# Fitting a helical minibinder to a gp53-like domain

A tyrosine sits on one of the target's strands with a lysine and a glutamate for company, offering a binder both a ring to lean on and a hydroxyl for hydrogen bonding. The target is a gp53-like domain-containing protein from Lachnospiraceae, and the site stretches from these strands along a helix striped with hydrophobic residues.

Target sequence: TNADLSVTNTNISYMLDELNRNLGFVYGSNSNGYYKKYNNGLLEMWGRTNFTATTNLVQIKTVNFPLSFNNTSYYFSLSLGQNGNIATKLFEGNEGGNLIRSSSSTVCGCNKTNGNWNIYFTWRAIGSWK

Starting binder, 81 residues: SEEEQLEENRAEAKKNLKRGKKILKRMEEVMEEVQEDMEELEAAGTAGAAEALAMDEAEMKSLKKNKKELLAAMKILEAQL

In silico complex, binder last:
Amino acid sequence: TNADLSVTNTNISYMLDELNRNLGFVYGSNSNGYYKKYNNGLLEMWGRTNFTATTNLVQIKTVNFPLSFNNTSYYFSLSLGQNGNIATKLFEGNEGGNLIRSSSSTVCGCNKTNGNWNIYFTWRAIGSWK
Amino acid sequence: SEEEQLEENRAEAKKNLKRGKKILKRMEEVMEEVQEDMEELEAAGTAGAAEALAMDEAEMKSLKKNKKELLAAMKILEAQL
């Protein structure tokens, strides 16, 4: 009936508006890396950086994310790249093995066999932005 | 008039069906990306990956539920045309 159609239109329109608000993503980048920010609250980020050649055989650095999560419970992973053959260990944390996280950064480190080369790595972070 | 109202409601229904098809396509695209993420996290098997996997599993469950409901609503709307 006409009344049935009107009610069904109202119901589906509400459903579509709600889904539209929660679906989709923005893809972008800045000097800190790349991101894919979903309207539903999921945030994925990734990038590439390095430990600069130095005389120290243990190096620590902060990785800054292009955007912020809403907490520090995000997933974070690392993968060795160029010159990684001289790294004996790649890890998240400070020299003592403690995680040092903010909503937009974490501390990473490496152990290496010599100090002559920049050691490159990629990182990936997945969590919530709202 | 009643005839004019029915034509307006049918036009609105056709517009909503078109919107629904676009939303379904977007949902399928997001589901594919979430599934790929889940496969990567499962293969990694680390403690850190388990937390992210739980987020993806919850999102996939929500997407599947919403897709089922949207398809059912669109089927009802089509039957009323």

The binder's two helices follow the target helix from Asn2 to Leu23, then reach the strands carrying that tyrosine, Tyr38. Each candidate applies one or more swaps to the best design so far. All structures and effects on binding here are computed predictions, not measurements.

## Candidate 1: R10T/V30T

In the binder's first helix, Arg10 grazes target Leu5, and Val30 rests against target Leu23. With R10T/V30T, predicted binding is essentially unaffected.

Thr10 stays at the fringe, while Thr30 only brushes target Leu23 and Gly24. Threonine is close to valine in shape, which may explain the tolerance. The starting design stays.

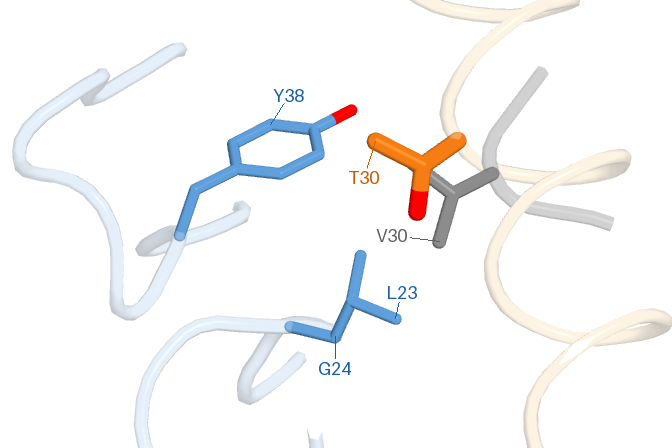
V30T beside target Leu23, Gly24 and Tyr38, with the old side chain gray, the new one orange and target residues blue. Only one of the repeated predictions is pictured each time, with dashes for its possible hydrogen bonds; the text follows the consensus of the predictions, so the two can differ.

## Candidate 2: G20L/Q80L

Binder Gly20 lies just within reach of target Leu16. Gln80, near the end of the second helix, meets target Asp4 and Leu5 and hydrogen-bonds to Thr8. Carrying G20L/Q80L, the binder is predicted to bind more weakly than the starting design.

Its placement is too uncertain to read new contacts. Crowding at position 20 or a lost hydrogen bond at 80 could be responsible, and neither swap is kept.

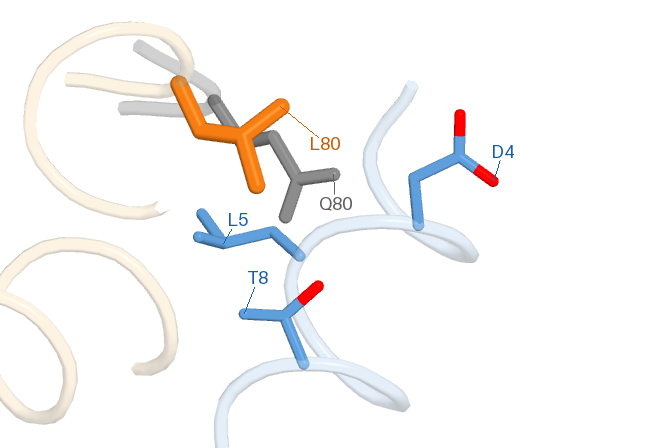
Q80L with target Asp4, Leu5 and Thr8.

## Candidate 3: R26E/A49L

Arg26, in the binder's first helix, hydrogen-bonds to target Asn20, while Ala49, in the second, sits against target Tyr75. Think of R26E/A49L as neutral for predicted binding.

Glu26 leans on target Leu23, and Leu49 finds no lasting partner. Neither original contact seems essential here. The swaps are set aside.

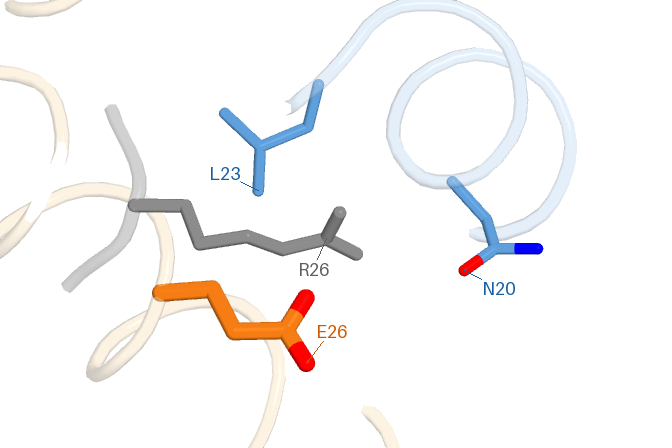
R26E near target Asn20 and Leu23.

## Candidate 4: E33V

Glu33, in the binder's first helix, forms a salt bridge with target Lys36 and a hydrogen bond with Tyr38. What is modeled here is E33V, and it appears to leave binding unaffected.

Val33 merely skims target Lys36, Tyr38 and Glu44, and is not kept. Exposed polar contacts compete with water, so the glutamate's may be worth little overall.

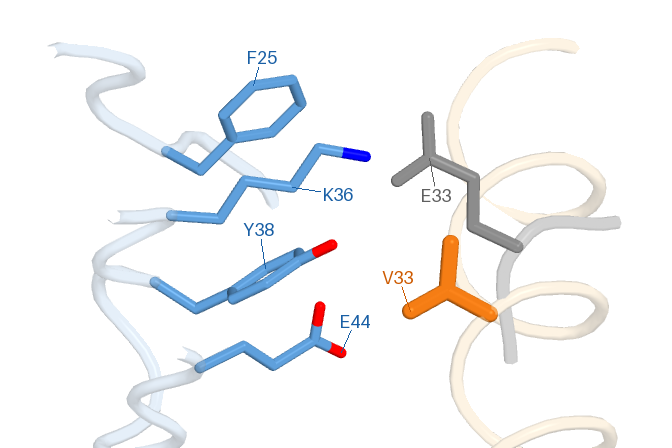
E33V among target Lys36, Tyr38 and Glu44.

## Candidate 5: E33R/E39D

This pair reverses the charge of binder Glu33, partner to target Lys36 and Tyr38, and shortens binder Glu39, which has no regular partner. As for E33R/E39D, computed binding is about the same.

Neither new residue settles against the target, again suggesting that the starting design can spare Glu33's contacts. Nothing is carried forward.

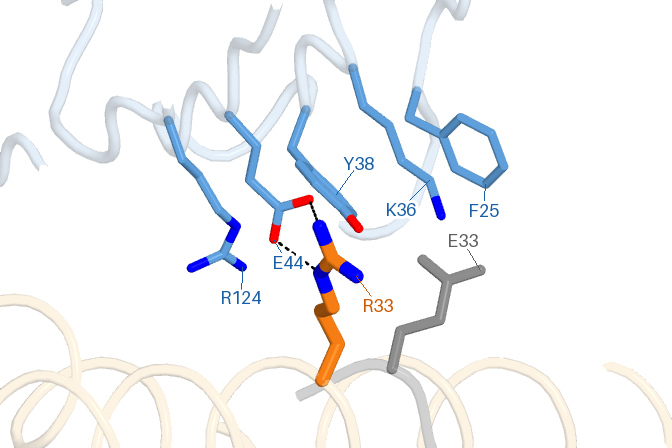
E33R with target Lys36, Tyr38, Glu44 and Arg124.

## Candidate 6: M27L/T46S

Met27, in the binder's first helix, spans target Leu19 and Leu23, and Thr46, in its loop, grazes target Tyr75. Carrying M27L/T46S, the binder matches the starting design in predicted binding.

Leu27 retains only target Leu23, and Ser46 makes no consistent contact. Leucine probably preserves enough hydrophobic cover, but the starting design remains.

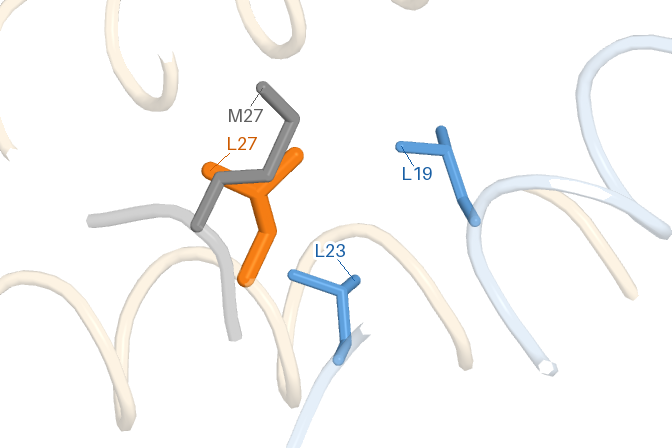
M27L beside target Leu19 and Leu23.

## Candidate 7: D37N

Asp37, late in the binder's first helix, forms a salt bridge with target Arg124 but also sits near the target's negative Glu44. Think of D37N as a neutral swap in the prediction.

Asn37 hydrogen-bonds to both residues. Removing the charge gives up an attraction and a repulsion, which may roughly cancel. The design stays as it is.

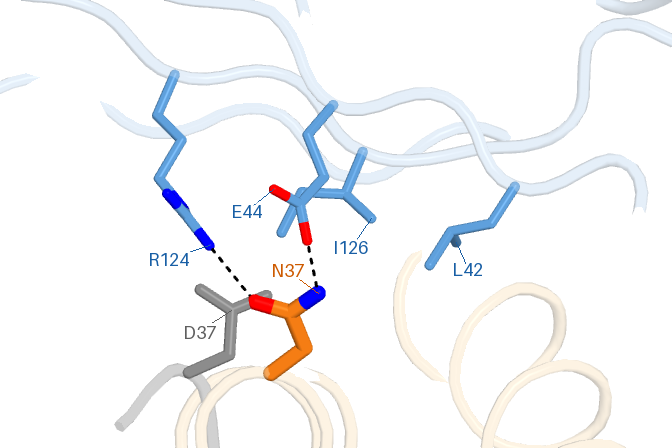
D37N with target Glu44, Arg124 and Ile126.

## Candidate 8: D56Q

Asp56, in the binder's second helix, hardly reaches target Leu42. When D56Q is modeled, it appears to enhance binding greatly.

Gln56 lies against target Leu42 and hydrogen-bonds to Asn40. A longer, uncharged side chain plausibly suits a hydrophobic neighbor better while still offering a polar tip. The first helix adjusts too: binder Val30, Glu33 and Val34 gain contact with target Gly24, Phe25 and Tyr38, respectively, although binder Asp37 loses its bridge to target Arg124. This becomes the best design so far.

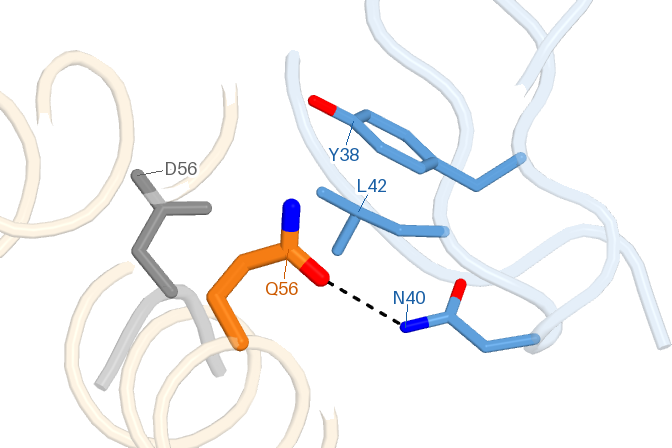
D56Q beside target Tyr38, Asn40 and Leu42.

## Candidate 9: R26N/I76Y

Binder Arg26 now rests on target Leu23 and hydrogen-bonds to the backbone of Phe25. Ile76, in the binder's second helix, brushes target Thr8. With R26N/I76Y, predicted binding suffers badly.

Tyr76 settles against target Thr8, but Asn26 scarcely reaches Leu23, and the recently gained packing around target Gly24, Phe25 and Tyr38 is disrupted. Losing arginine's reach may matter, though tyrosine's bulk could too. Both swaps are dropped.

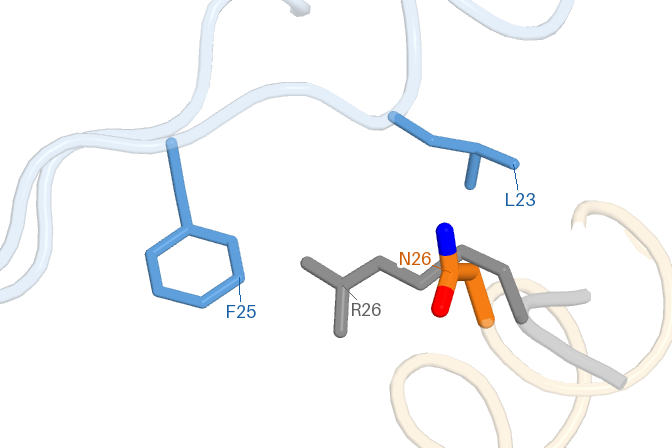
R26N near target Leu23 and Phe25.

## Candidate 10: D37N

With Gln56 in place, binder Asp37 pairs with target Lys36 and hydrogen-bonds to Tyr38, still close to Glu44. Carrying D37N, the binder forms a weaker predicted interaction than the best design so far.

Asn37 hydrogen-bonds to target Glu44 and Arg124 and touches Ile126, while packing elsewhere on target Gly24, Phe25 and Tyr38 is lost. A previously neutral swap now has a cost, perhaps because the aspartate has different partners to lose. It is not kept.

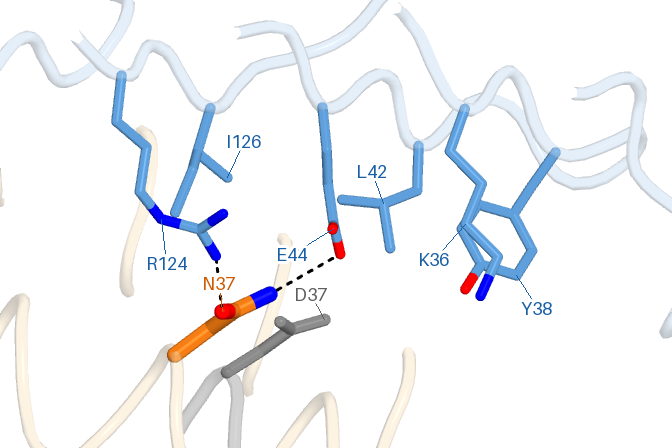
D37N among target Lys36, Tyr38, Glu44 and Arg124.

## Candidate 11: A13R/V30M

Ala13, in the binder's first helix, makes a backbone hydrogen bond with target Asn9, and Val30 contacts target Leu23 and Gly24. Think of A13R/V30M as a large downgrade to predicted binding.

Arg13 presses against target Asn9, Met30 moves to target Tyr38, and contacts with target Leu5, Ile12 and Leu19 slip away. A bulky residue at 13 may unsettle the closely fitted helices, but its effect cannot be separated from methionine's. Neither swap stays.

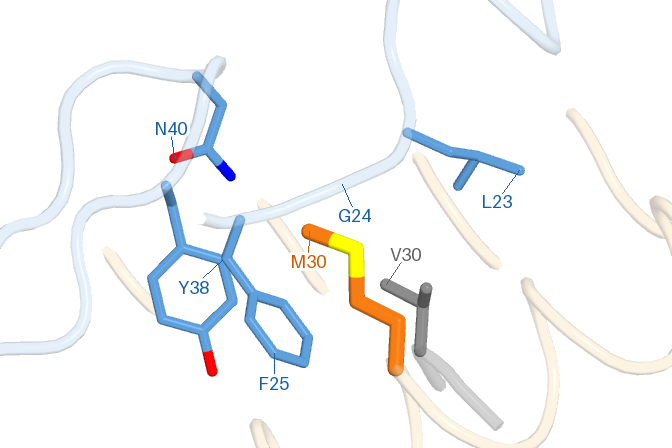
V30M with target Leu23, Gly24 and Tyr38.

## Candidate 12: E33D/E51D

Binder Glu33 lies against target Phe25 and pairs with Lys36, while Glu51, in the binder's second helix, skims target Ser73. Modeled together, E33D/E51D appear to impair binding.

Asp33 keeps the salt bridge but loses target Phe25, and Asp51 remains peripheral. Both charges are conserved, so shorter reach or aspartate's poorer fit to helices may be the cause. The glutamates stay.

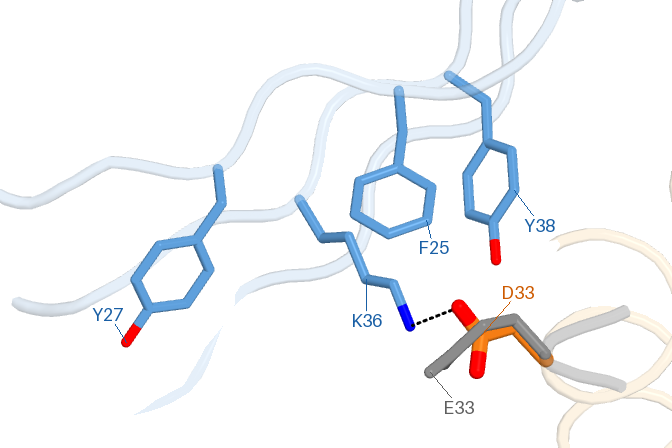
E33D beside target Phe25, Lys36 and Tyr38.

## Candidate 13: R19I/M55Q

Arg19, in the binder's first helix, lies along target Leu16 and forms a salt bridge with Asp17. Met55, in the second, covers target Gly41 and Leu42. In the case of R19I/M55Q, computed binding suffers heavily.

Ile19 keeps target Leu16 without the salt bridge, and Gln55 only grazes target Gly127 and Ser128. Losing either the charge pair or the hydrophobic cover could explain the drop. The pair is discarded.

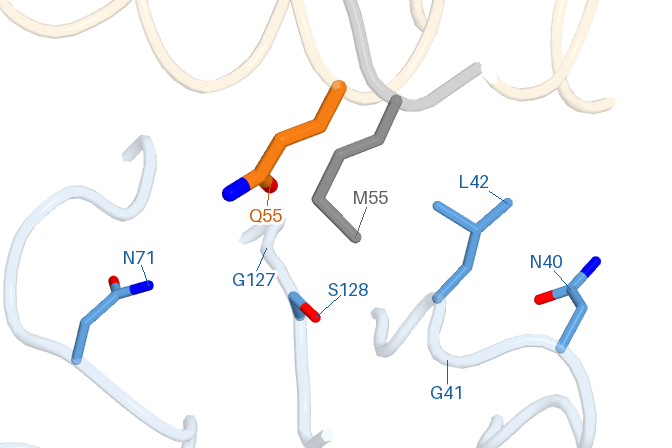
M55Q with target Gly41, Leu42, Gly127 and Ser128.

## Candidate 14: V30R/D37N

Binder Val30 touches target Leu23 and Gly24, and binder Asp37 engages target Lys36 and Tyr38 near Glu44. Carrying V30R/D37N, the binder forms a stronger predicted interaction than the best design so far.

Arg30 stretches across target Leu23 and Tyr38, hydrogen-bonds to that tyrosine and forms a salt bridge with Glu44. Asn37 hydrogen-bonds to target Glu44 and Arg124. Since D37N alone hurts this same design, the gain points to arginine, whose long stem and charged tip seem to suit this mixed surface. Whether it needs Asn37 is untested. Both swaps join D56Q.

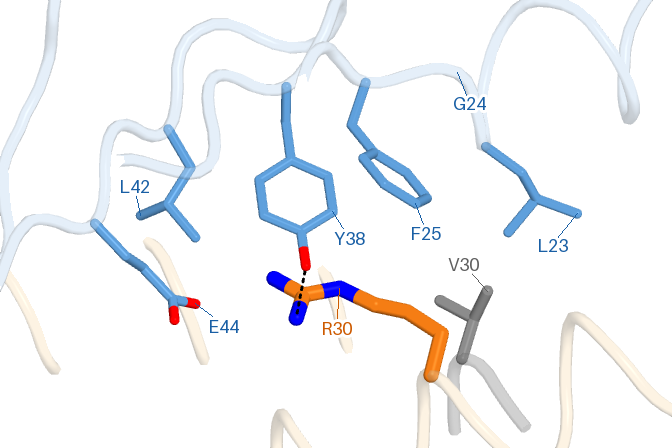
V30R among target Leu23, Tyr38 and Glu44.

## Candidate 15: A49H

Ala49, early in the binder's second helix, still sits against target Tyr75. Think of A49H as a downgrade to modeled binding.

His49 meets the same ring, but binder Ala52 loses target Ile126 and binder Gln56 loses target Leu42. Size alone is a doubtful explanation, since leucine was tolerated alongside R26E. Histidine may instead shift the second helix in this particular design. Alanine stays.

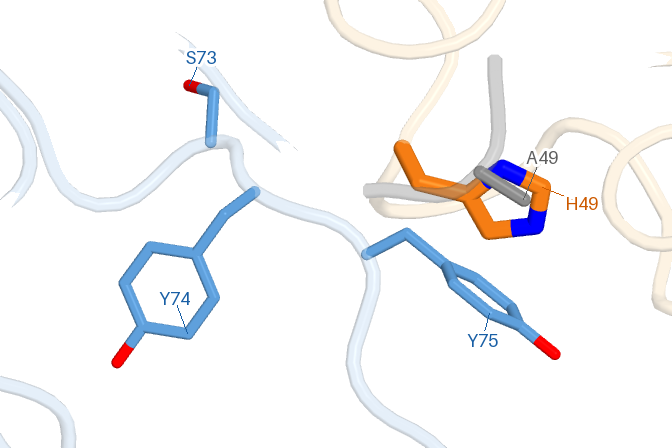
A49H beside target Ser73, Tyr74 and Tyr75.

## Candidate 16: A13N/R30L

Binder Ala13 has its backbone hydrogen bond with target Asn9, and Arg30 engages target Leu23, Tyr38 and Glu44. What is modeled is A13N/R30L, and it appears to impair binding severely.

Leu30 retains only packing with target Tyr38. Asn13 hydrogen-bonds to target Asn9, but binder Asn16 loses its hold on that residue and on target Ile12. Both the missing arginine tip and crowding at 13 are plausible causes. Neither swap is retained.

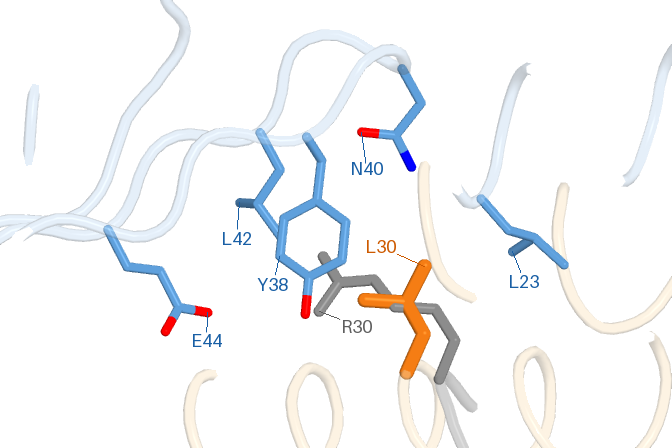
R30L with target Leu23, Tyr38 and Glu44.

## Candidate 17: E40G/L77M

Glu40, late in the binder's first helix, leans on and hydrogen-bonds to target Tyr75 and pairs with Arg124. Leu77, in the second, nestles against target Thr8 and Ile12. With E40G/L77M, predicted binding suffers sharply.

Gly40 makes no lasting contact, whereas Met77 keeps leucine's partners and adds target Asn9. Glycine removes a well-connected side chain and tends to loosen helices, but methionine may share the blame, as binder Gln80 loses packing with target Thr8. Both swaps are dropped.

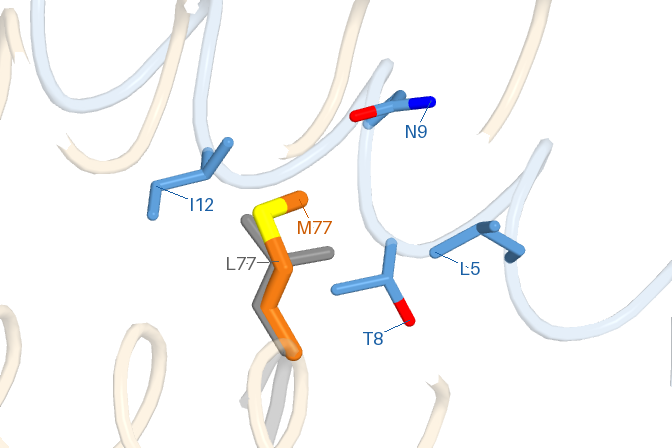
L77M near target Thr8, Asn9 and Ile12.

## What this target wants from a binder

The best design overall is candidate 14, carrying V30R/D37N/D56Q. It is predicted to bind far better than the start, with a confidently modeled interface.

Final sequence: SEEEQLEENRAEAKKNLKRGKKILKRMEERMEEVQENMEELEAAGTAGAAEALAMQEAEMKSLKKNKKELLAAMKILEAQL

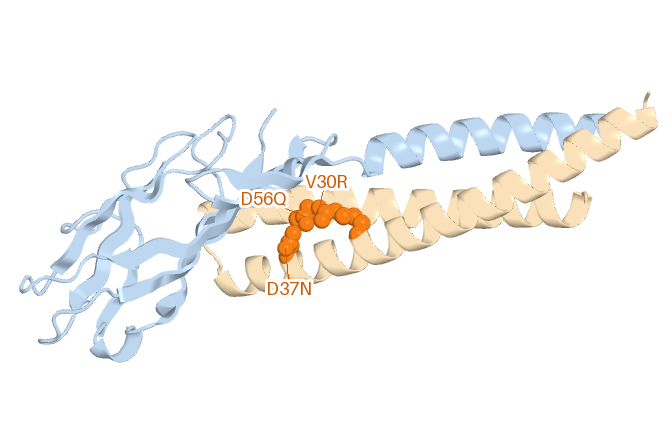
The final complex, with the target pale blue, the binder pale orange and side chains that differ from the start as orange spheres.

The predictions most clearly favor long side chains that combine packing with a polar tip near the target's strands. At binder position 56, that means neutral glutamine against target Leu42. At 30, it means arginine reaching target Tyr38 and Glu44, accompanied by asparagine at 37, which brings no gain alone.

Along the target helix, the modeled interface rests on the binder's hydrophobic Ile23, Met27, Leu70, Ala73 and Leu77, though most of these go untested. Paired swaps suggest, less directly, keeping binder positions 13 and 20 small, methionine at 55, and the polar contacts of Arg19, Glu40 and Gln80.

The predictions disfavor histidine at 49, the R26N/I76Y pair, and shortening the glutamates at 33 and 51 together. Positions 26 and 33 look tolerant in the starting design, but as D37N shows, a swap that is neutral in one design can carry a predicted cost once the interface shifts.